The target is a bacterial DUF1569 domain-containing protein: MQKLNLQDLINALLTLKGDSTPQWGMMSAPQMLRHCNLQIRLYSREKPASLSSIIRTYTMGRLHLLYVKYYVRYDIHRYKKNSYSLPSLRTVELEDIDFDRERKELIDRLTAVSEFDGWMRYTPLHGWVSQVTFKRNIYVHVQYHLYQFGVWYNSRVSSH

The starting design is a 63-residue minibinder: MKKSIKKRLKKILDEFMEINFDQFLALSGPGDDNPPLTPEEKEKLKEKFKEILFKIFVKVYLK

A model of the two together, with the target as the first chain:
Amino acid sequence: MQKLNLQDLINALLTLKGDSTPQWGMMSAPQMLRHCNLQIRLYSREKPASLSSIIRTYTMGRLHLLYVKYYVRYDIHRYKKNSYSLPSLRTVELEDIDFDRERKELIDRLTAVSEFDGWMRYTPLHGWVSQVTFKRNIYVHVQYHLYQFGVWYNSRVSSH
Amino acid sequence: MKKSIKKRLKKILDEFMEINFDQFLALSGPGDDNPPLTPEEKEKLKEKFKEILFKIFVKVYLK
Repeated sequence: MQKLNLQDLINALLTLKGDSTPQWGMMSAPQMLRHCNLQIRLYSREKPASLSSIIRTYTMGRLHLLYVKYYVRYDIHRYKKNSYSLPSLRTVELEDIDFDRERKELIDRLTAVSEFDGWMRYTPLHGWVSQVTFKRNIYVHVQYHLYQFGVWYNSRVSSH
Repeated sequence: MKKSIKKRLKKILDEFMEINFDQFLALSGPGDDNPPLTPEEKEKLKEKFKEILFKIFVKVYLK
């Protein structure tokens, strides 16, 4: 459990610029913010799904959760770089994204996630997960993309 | 502990991953939307994930 601090995520988001470029991958900064907002919305959805999608959640989704917990260990450096996005999360083809609005929305969504105080949360991808797991999956995903854009460690001076 | 149980579970997991690998691959990374993998790269990665997931599954559920 490395403690992910909401304020650290917010501080990094406030240093991000609309014309920031990623260290890898294809998204612009506005596209990355939209991608993060979409991920939180879809991951947090409690809407019922078909029986087959519930079965996939409790088979494929649980395997993916094990992978993230025990292989990746929520380490942003161990996530696979240059990966493919789910179609519902693809933003590289979107134009005219309002950077300031997406950043404000992401901060609001992260704040709402931090305020979730239930014991467990249903998620479409992973099924029922603990409050800690719910928050960690969301925070680490955002942390990864901030690292992708070189602002997660903005307190460190880079010679590049 | 019966080793045949582990063999049967490995076979089931391997078949499940053959059918569902594209979905699992899309889930396993944060989504940077880079060019698609070549077929050779994809097959190599699938075999790696099968082994990783089997080891994790046994460790977590079957010890």

The binder meets the site with two helices and the loop between them. Its first helix lies against target Thr59, Met60, Leu63 and His64, and its second against target Leu66, Tyr67, Tyr70 and Tyr71. The binder loop reaches into a more polar region lined by target Trp24, Met26, His35, Asn82, Ser83, Arg90 and Tyr144. All structures here, and all verdicts on whether a change helps or hurts binding, come from computation rather than measurement.

The first candidate, Phe16Trp/Pro30Met/Ile56Val, has higher predicted affinity than the starting design. In the first helix, Trp16 keeps the packing on target Thr59, Met60 and Leu63 and adds a hydrogen bond to the Thr59 backbone. In the loop, Met30 touches target Tyr79 and Tyr144 as proline does, but also packs against Val140 and His141. Val56 preserves the second helix's contact with target Leu66 and Tyr70. Fuller nonpolar packing by methionine is a plausible contributor, though no change is tested alone. All three carry forward in what is now the current lead.

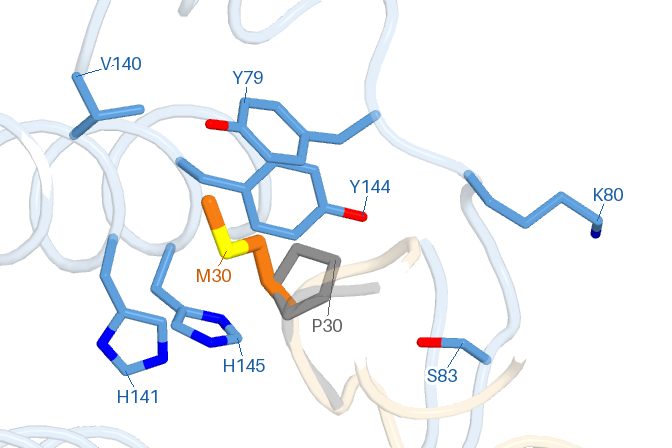
Pro30Met, with the old side chain gray, the new one orange and target residues, including Tyr79, Val140, His141 and Tyr144, blue. In every panel, a dashed line is a polar contact in that particular model; the description keeps to bonds found in a majority of the models.

Phe24Tyr/Leu45Ala is predicted to destabilize the complex severely. In the lead, Phe24 sits against target Met60, His64 and Tyr67, and Leu45 in the second helix leans on target Lys80. The candidate cannot be placed reliably on the target. Burying a hydroxyl or trimming away packing could each be costly.

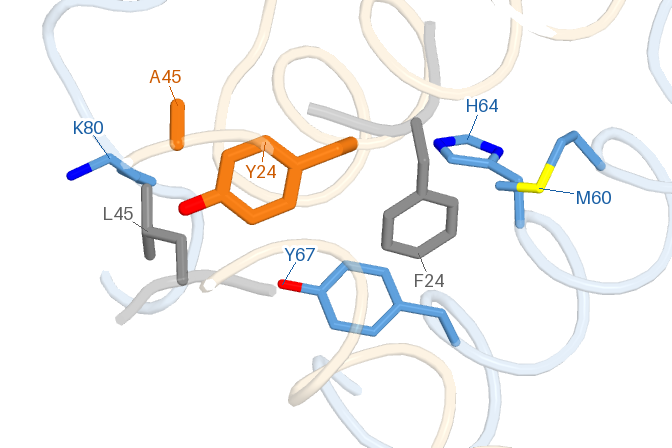
Phe24Tyr/Leu45Ala beside target Met60, His64, Tyr67 and Lys80.

With Asp22Trp/Leu27Met/Ser28Trp, all in the first helix, predicted binding is reduced. Trp22 finds a new contact with target Pro87, and Trp28 adds packing on target Lys80 while staying against Tyr67. However, where Leu27 nestles among target Met60, His64, Leu86 and Leu125, Met27 touches only His64. Losing that branched side chain's fit may outweigh what the tryptophans add.

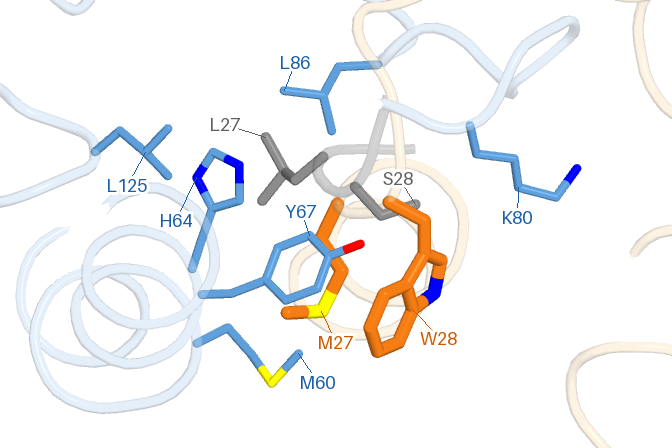
Leu27Met/Ser28Trp among target Met60, His64, Tyr67, Lys80, Leu86 and Leu125.

Predicted affinity is lower for Asp33Phe/Pro35Leu/Leu45Met. The lead's loop residue Asp33 forms a salt bridge with target Arg90 and hydrogen bonds to Ser85, chemistry that a phenyl ring cannot supply. Binder Pro35 has no steady partner, though it may stiffen the loop. No dependable pose emerges to show what the replacements do.

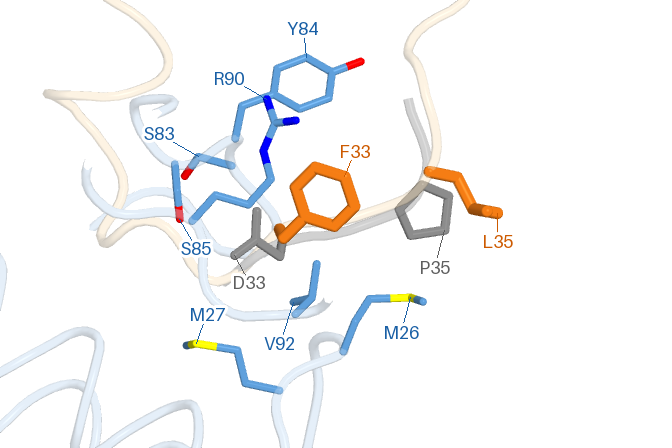
Asp33Phe/Pro35Leu near target Met26, Ser83, Ser85, Arg90 and Val92.

Gln23His/Asp32Trp/Leu45Lys sharply reduces predicted binding. In the lead, Gln23 touches target Met60, while Asp32 hydrogen bonds to target Trp24, Tyr144 and the Asn82 backbone. The candidate's placement is uncertain. Tryptophan probably disrupts that polar network, and Lys45 would bring a like charge close to target Lys80.

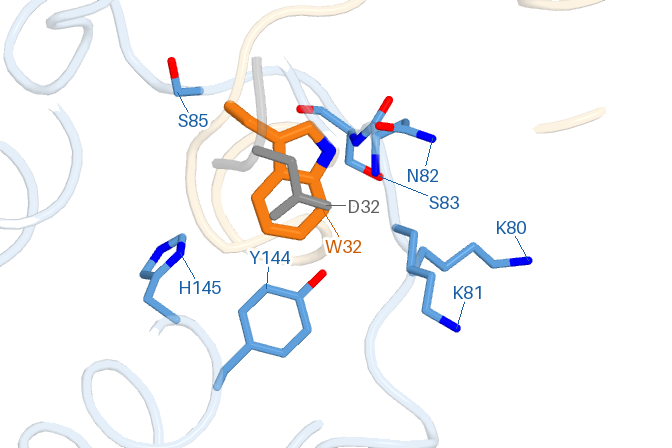
Asp32Trp with target Asn82, Ser83, Ser85 and Tyr144.

For Ser28Val/Asp33Ser, predicted affinity is much lower. The lead's Ser28 rests against target Tyr67 and pairs its backbone with that of target Lys80. Valine might crowd this end of the helix, while serine at position 33 gives up the charge that complements target Arg90. Without a trustworthy bound structure, both remain inferences.

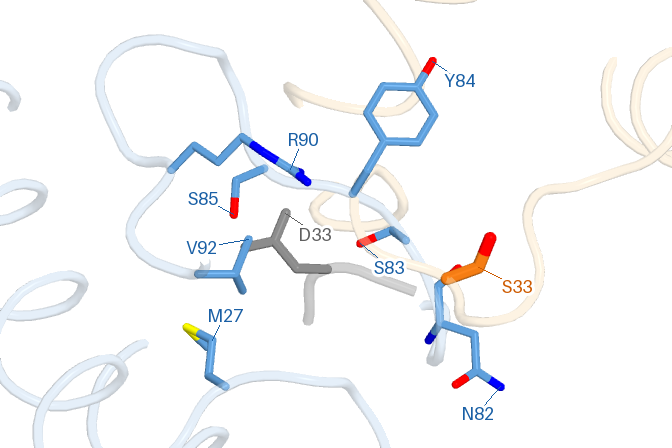
Asp33Ser, laid onto the earlier design's pose, near target Ser83, Ser85 and Arg90.

Ser28Phe/Asp33Ile/Ile52Val is predicted to destabilize the complex greatly, and its binding geometry is unresolved. Again the carboxylate facing target Arg90 is removed. In addition, a large ring replaces binder Ser28, and Ile52, which lies against target Tyr67 and Tyr71, is shortened, so the blame cannot be assigned to one position.

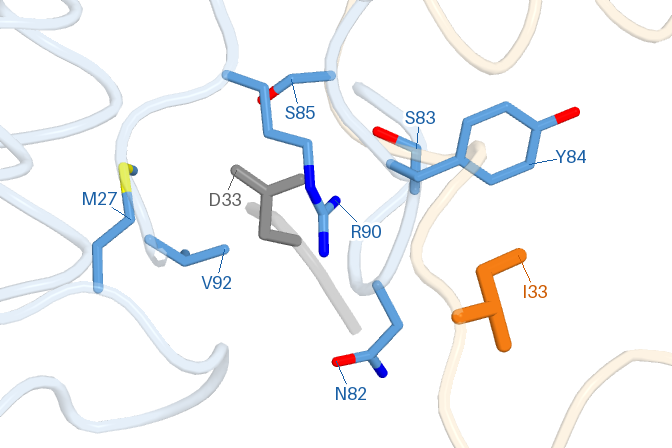
Asp33Ile, overlaid on the earlier design's pose, with target Ser85, Arg90 and Val92.

Asn20Glu/Leu37Asp improves predicted binding. In the first helix, Asn20 merely touches target Met60, whereas Glu20 forms a salt bridge with target Arg56. In the loop, Leu37 has no consistent partner, whereas Asp37 pairs with target Lys80. Binder Gln23 also gains a hydrogen bond to target Arg56. Matching these basic residues with acids likely explains the gain, though the share of each is unknown. Both changes join the current lead.

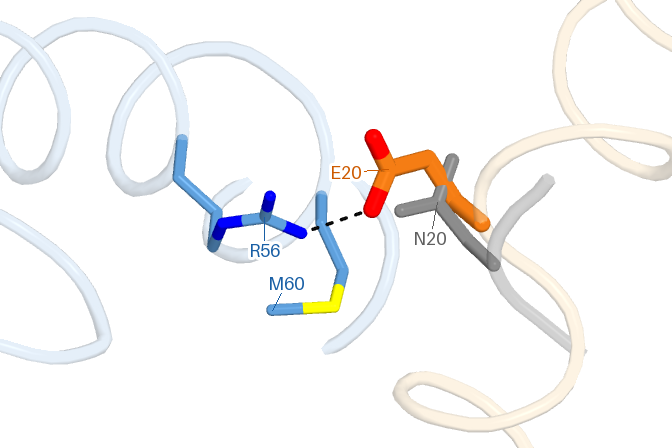
Asn20Glu beside target Arg56 and Met60.

With Asp32Leu alone, predicted affinity is far lower, and no convincing pose remains. Leucine is similar to aspartate in size and branching, but cannot make the lead's side-chain hydrogen bonds to target Tyr144, Gln148 and the backbone of Asn82 and Ser83. This points to a need for polar chemistry at binder position 32.

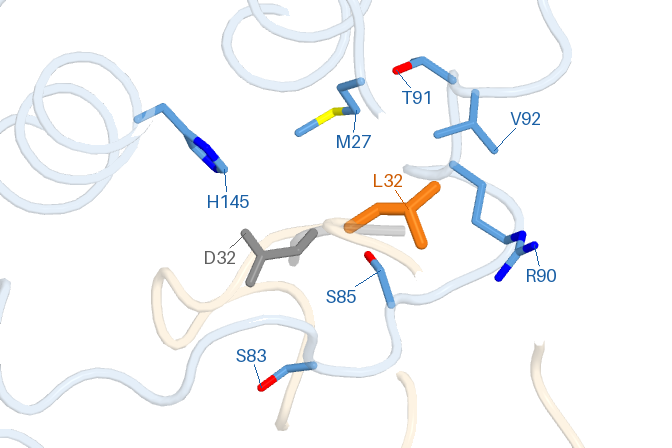
Asp32Leu with target Met27, Ser83, Ser85 and Arg90.

Predicted binding is greatly reduced by Trp16Phe/Asp32Pro. The first change restores the original ring facing target Met60 and Leu63. The second removes both a carboxylate and a backbone NH from a residue whose main chain pairs with target Met26 and Ser83. Proline is the likelier culprit, although there is no reliable pose to inspect.

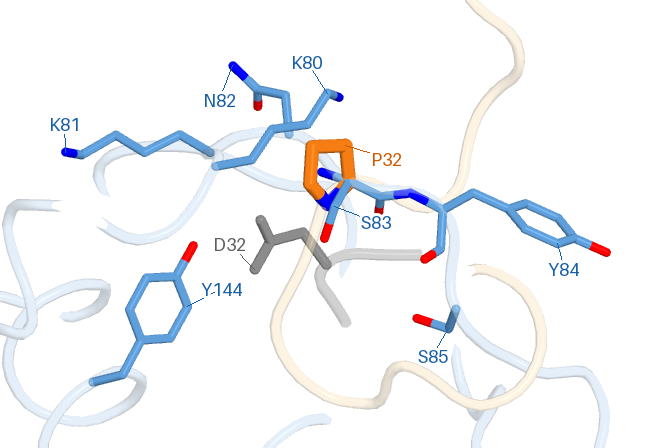
Asp32Pro, laid onto the earlier design's pose, among target Asn82, Ser83 and Tyr144.

Gly31Glu/Leu53His/Tyr61Trp lowers predicted affinity, and the binder settles into a different pose. In the lead, the Gly31 backbone bonds to target His35 and Ser83, while binder Leu53 and Tyr61 touch target Leu63 and Leu66, respectively. Afterward, Glu31 pairs with target Arg136, His53 bonds to target Trp128, and Trp61 lies against target Lys47, Pro48 and Tyr122. These attractive-looking contacts belong to another arrangement and apparently do not compensate for leaving the original one.

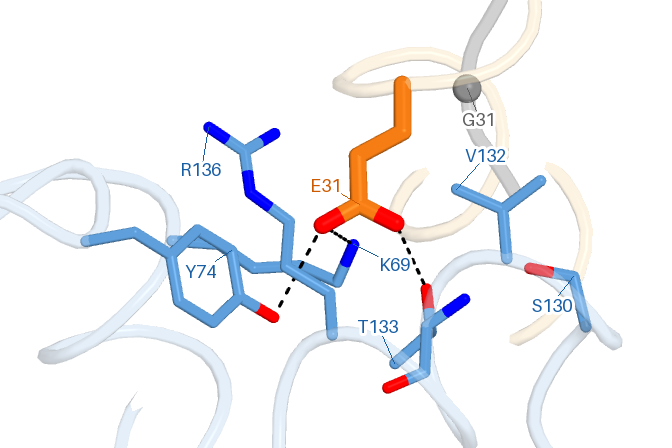
Gly31Glu, with the old binder laid onto the new pose, near target Tyr74 and Arg136.

The single change Ser28Gln is predicted to destabilize the complex substantially. Serine's packing against target Tyr67 gives way to a hydrogen bond from the glutamine backbone. Elsewhere, binder Trp16 loses target Leu63 and binder Phe24 loses Tyr67, although the loop gains some backbone bonds. The first helix may be seated less well, but the local contacts do not explain so large a loss.

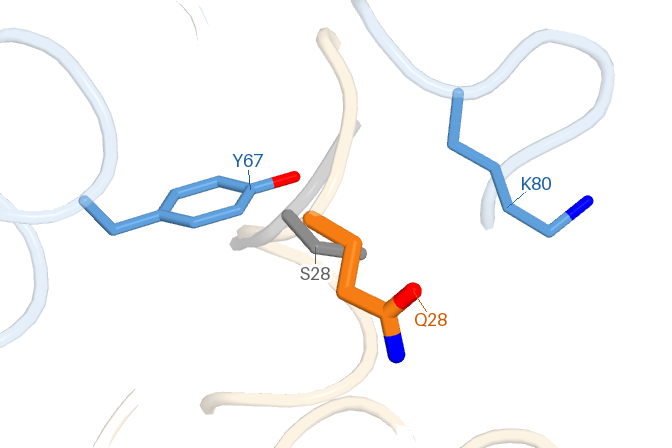
Ser28Gln with target Tyr67 and Lys80.

Asp33Tyr gives much lower predicted affinity. In the current lead, Asp33 lies against target Met27, Arg90 and Val92 and hydrogen bonds to Ser85 and the backbone of Thr91 and Val92. The tyrosine version has no well-defined placement. Together with the phenylalanine, serine and isoleucine candidates, this isolated change suggests that the position needs a compact acid.

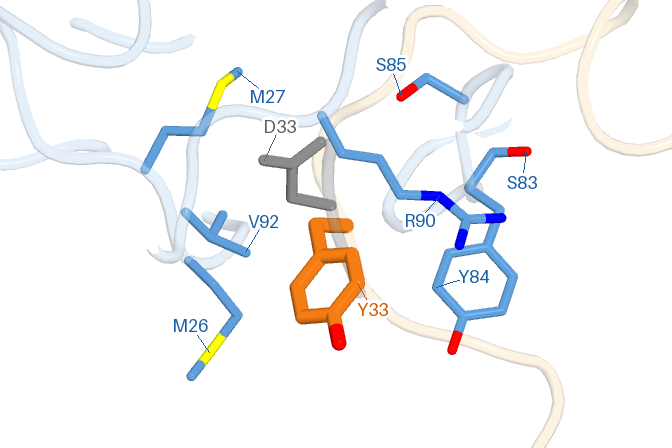
Asp33Tyr among target Met27, Ser85, Arg90 and Val92.

For Glu20Gly/Asp32Glu/Phe49Val, predicted binding is reduced. Gly20 forfeits the salt bridge to target Arg56, and Val49 in the second helix loses phenylalanine's contact with target Tyr67. Glu32 keeps its charge, yet only grazes target Met26, Ser83 and their neighbors, without aspartate's hydrogen bonds. Even an extra methylene may be too much here, though the other changes confound the comparison.

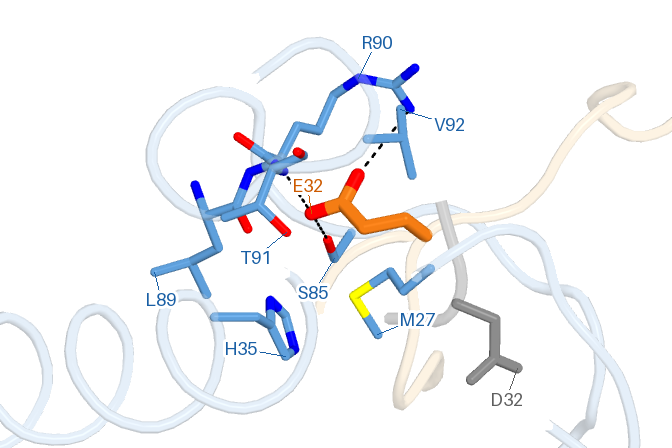
Asp32Glu near target Met27, His35, Ser85 and Arg90.

Asp32Tyr/Asp37Leu/Leu45Ile is predicted to destabilize the complex heavily, leaving no credible pose. It removes both the carboxylate that bonds to target Tyr144 and Gln148 and the one paired with target Lys80. Binder Leu45 only brushes Lys80 in this lead, so the lost acids seem the more probable cause.

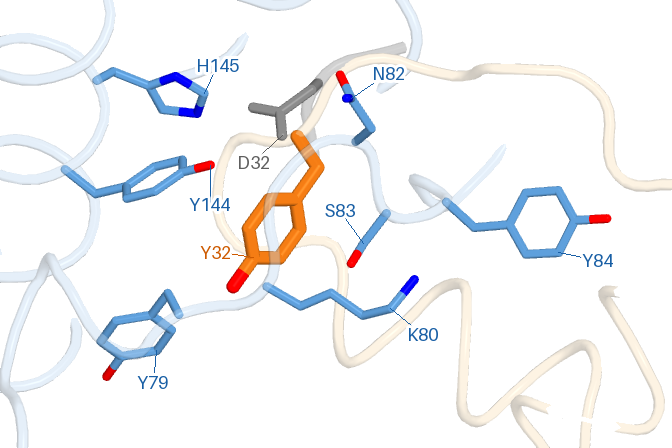
Asp32Tyr with target Tyr79, Asn82, Ser83 and Tyr144.

With Asn34Gly, predicted affinity is much higher. In the loop, Asn34 packs against target Met26 and Asn82 and makes a backbone bond with Ser83, whereas Gly34 only skims target Gly25, Asn82 and Ser83. The gains appear elsewhere: binder Leu13 meets target Leu63, Glu20 meets target Met60, and Ser28 recovers its backbone bond to target Lys80. Some other contacts disappear, including binder Gly31's bond to target His35. The contacts alone do not account for the gain, but glycine may permit a loop conformation that seats the binder with less strain. This becomes the current lead.

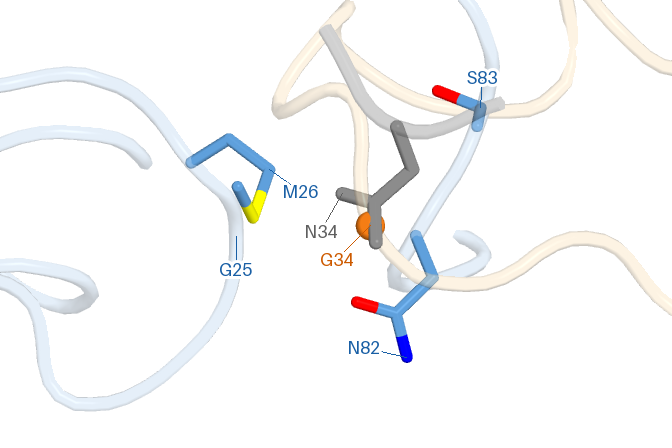
Asn34Gly beside target Gly25, Met26, Asn82 and Ser83.

Leu27Gln/Leu45Phe/Ile52Leu reduces predicted binding drastically. Glutamine puts a polar amide where leucine fits against target Met60, His64 and Leu125. The other changes reshape side chains facing target Lys80, Tyr67 and Tyr71. Poorer nonpolar packing is a reasonable guess, but the modelled complex is too uncertain to confirm it.

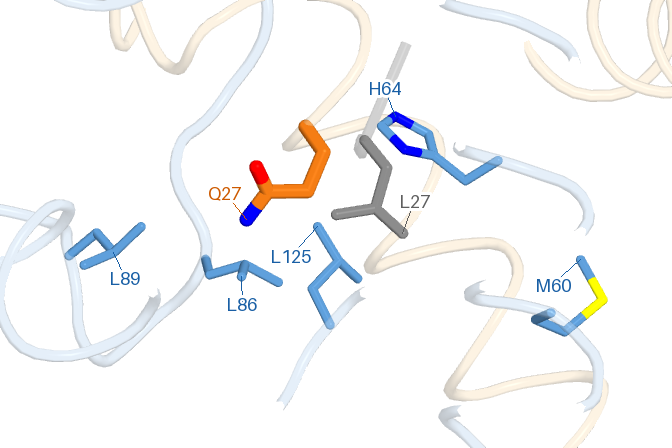
Leu27Gln among target Met60, His64, Leu86 and Leu125.

Predicted affinity is far lower with Leu25Thr/Leu27Met/Leu53Lys, which yields no reliable pose. In the lead, Leu25 touches target Lys80 and Leu53 covers target Leu63. Lysine would bring charge to that hydrophobic patch, and Met27 may again fit poorly around target His64.

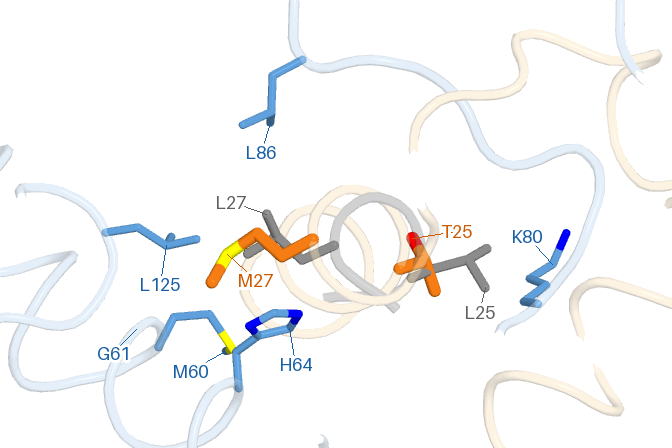
Leu25Thr/Leu27Met near target Met60, His64, Lys80 and Leu125.

Met30Leu/Asp32Pro/Asp33Ile is predicted to destabilize the complex severely. The lead's Met30 reaches target Tyr79, Val140, His141 and Tyr144, Asp32 bonds to target Trp24 and Tyr144, and Asp33 engages target Ser85 and Arg90. The candidate cannot be positioned with confidence. Losing both aspartates could explain that, so little can be concluded about Leu30.

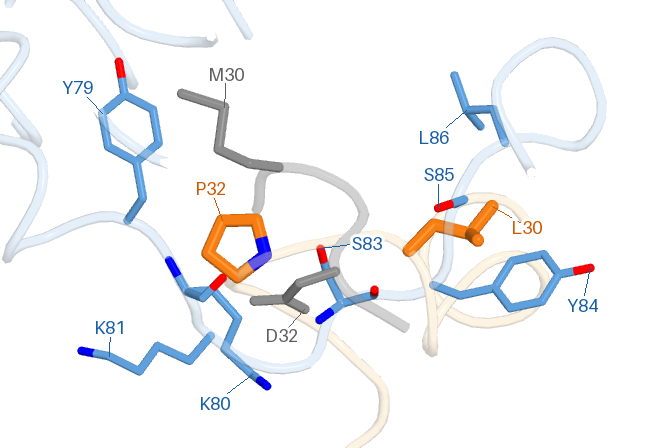
Met30Leu/Asp32Pro, laid onto the earlier design's pose, with target Tyr79, Lys80, Ser83 and Ser85.

The best design overall carries Phe16Trp/Asn20Glu/Pro30Met/Asn34Gly/Leu37Asp/Ile56Val. Its interface is modelled confidently, and its predicted affinity is much higher than that of the starting design.

Its sequence is: MKKSIKKRLKKILDEWMEIEFDQFLALSGMGDDGPPDTPEEKEKLKEKFKEILFKVFVKVYLK

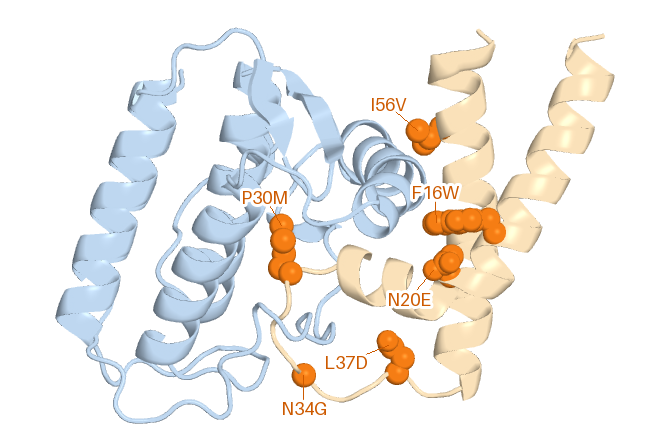
The final complex, with the target pale blue, the binder pale orange and side chains that differ from the start as orange spheres.

For this target, the predictions favor a binder loop with aspartates at positions 32 and 33, the first facing target Trp24 and Tyr144 and the second facing target Ser85 and Arg90. They also favor glycine over asparagine at binder position 34 and serine over glutamine at 28. These preferences have the firmest support, since each is tested by a single change.

Evidence from combined changes favors binder Met30 reaching toward target Val140 and His141, and acids at binder positions 20 and 37 opposite target Arg56 and Lys80. The helices supply the nonpolar part of the modelled interface: binder Trp16, Phe24 and Leu27 cover the patch around target Met60, Leu63 and His64, while binder Phe49, Ile52, Leu53 and Val56 follow the target helix from Leu63 to Tyr71. The predictions argue against putting polar groups on these faces, replacing either key loop aspartate with a bulky residue or proline, and pursuing new contacts with large side chains at the expense of the existing fit.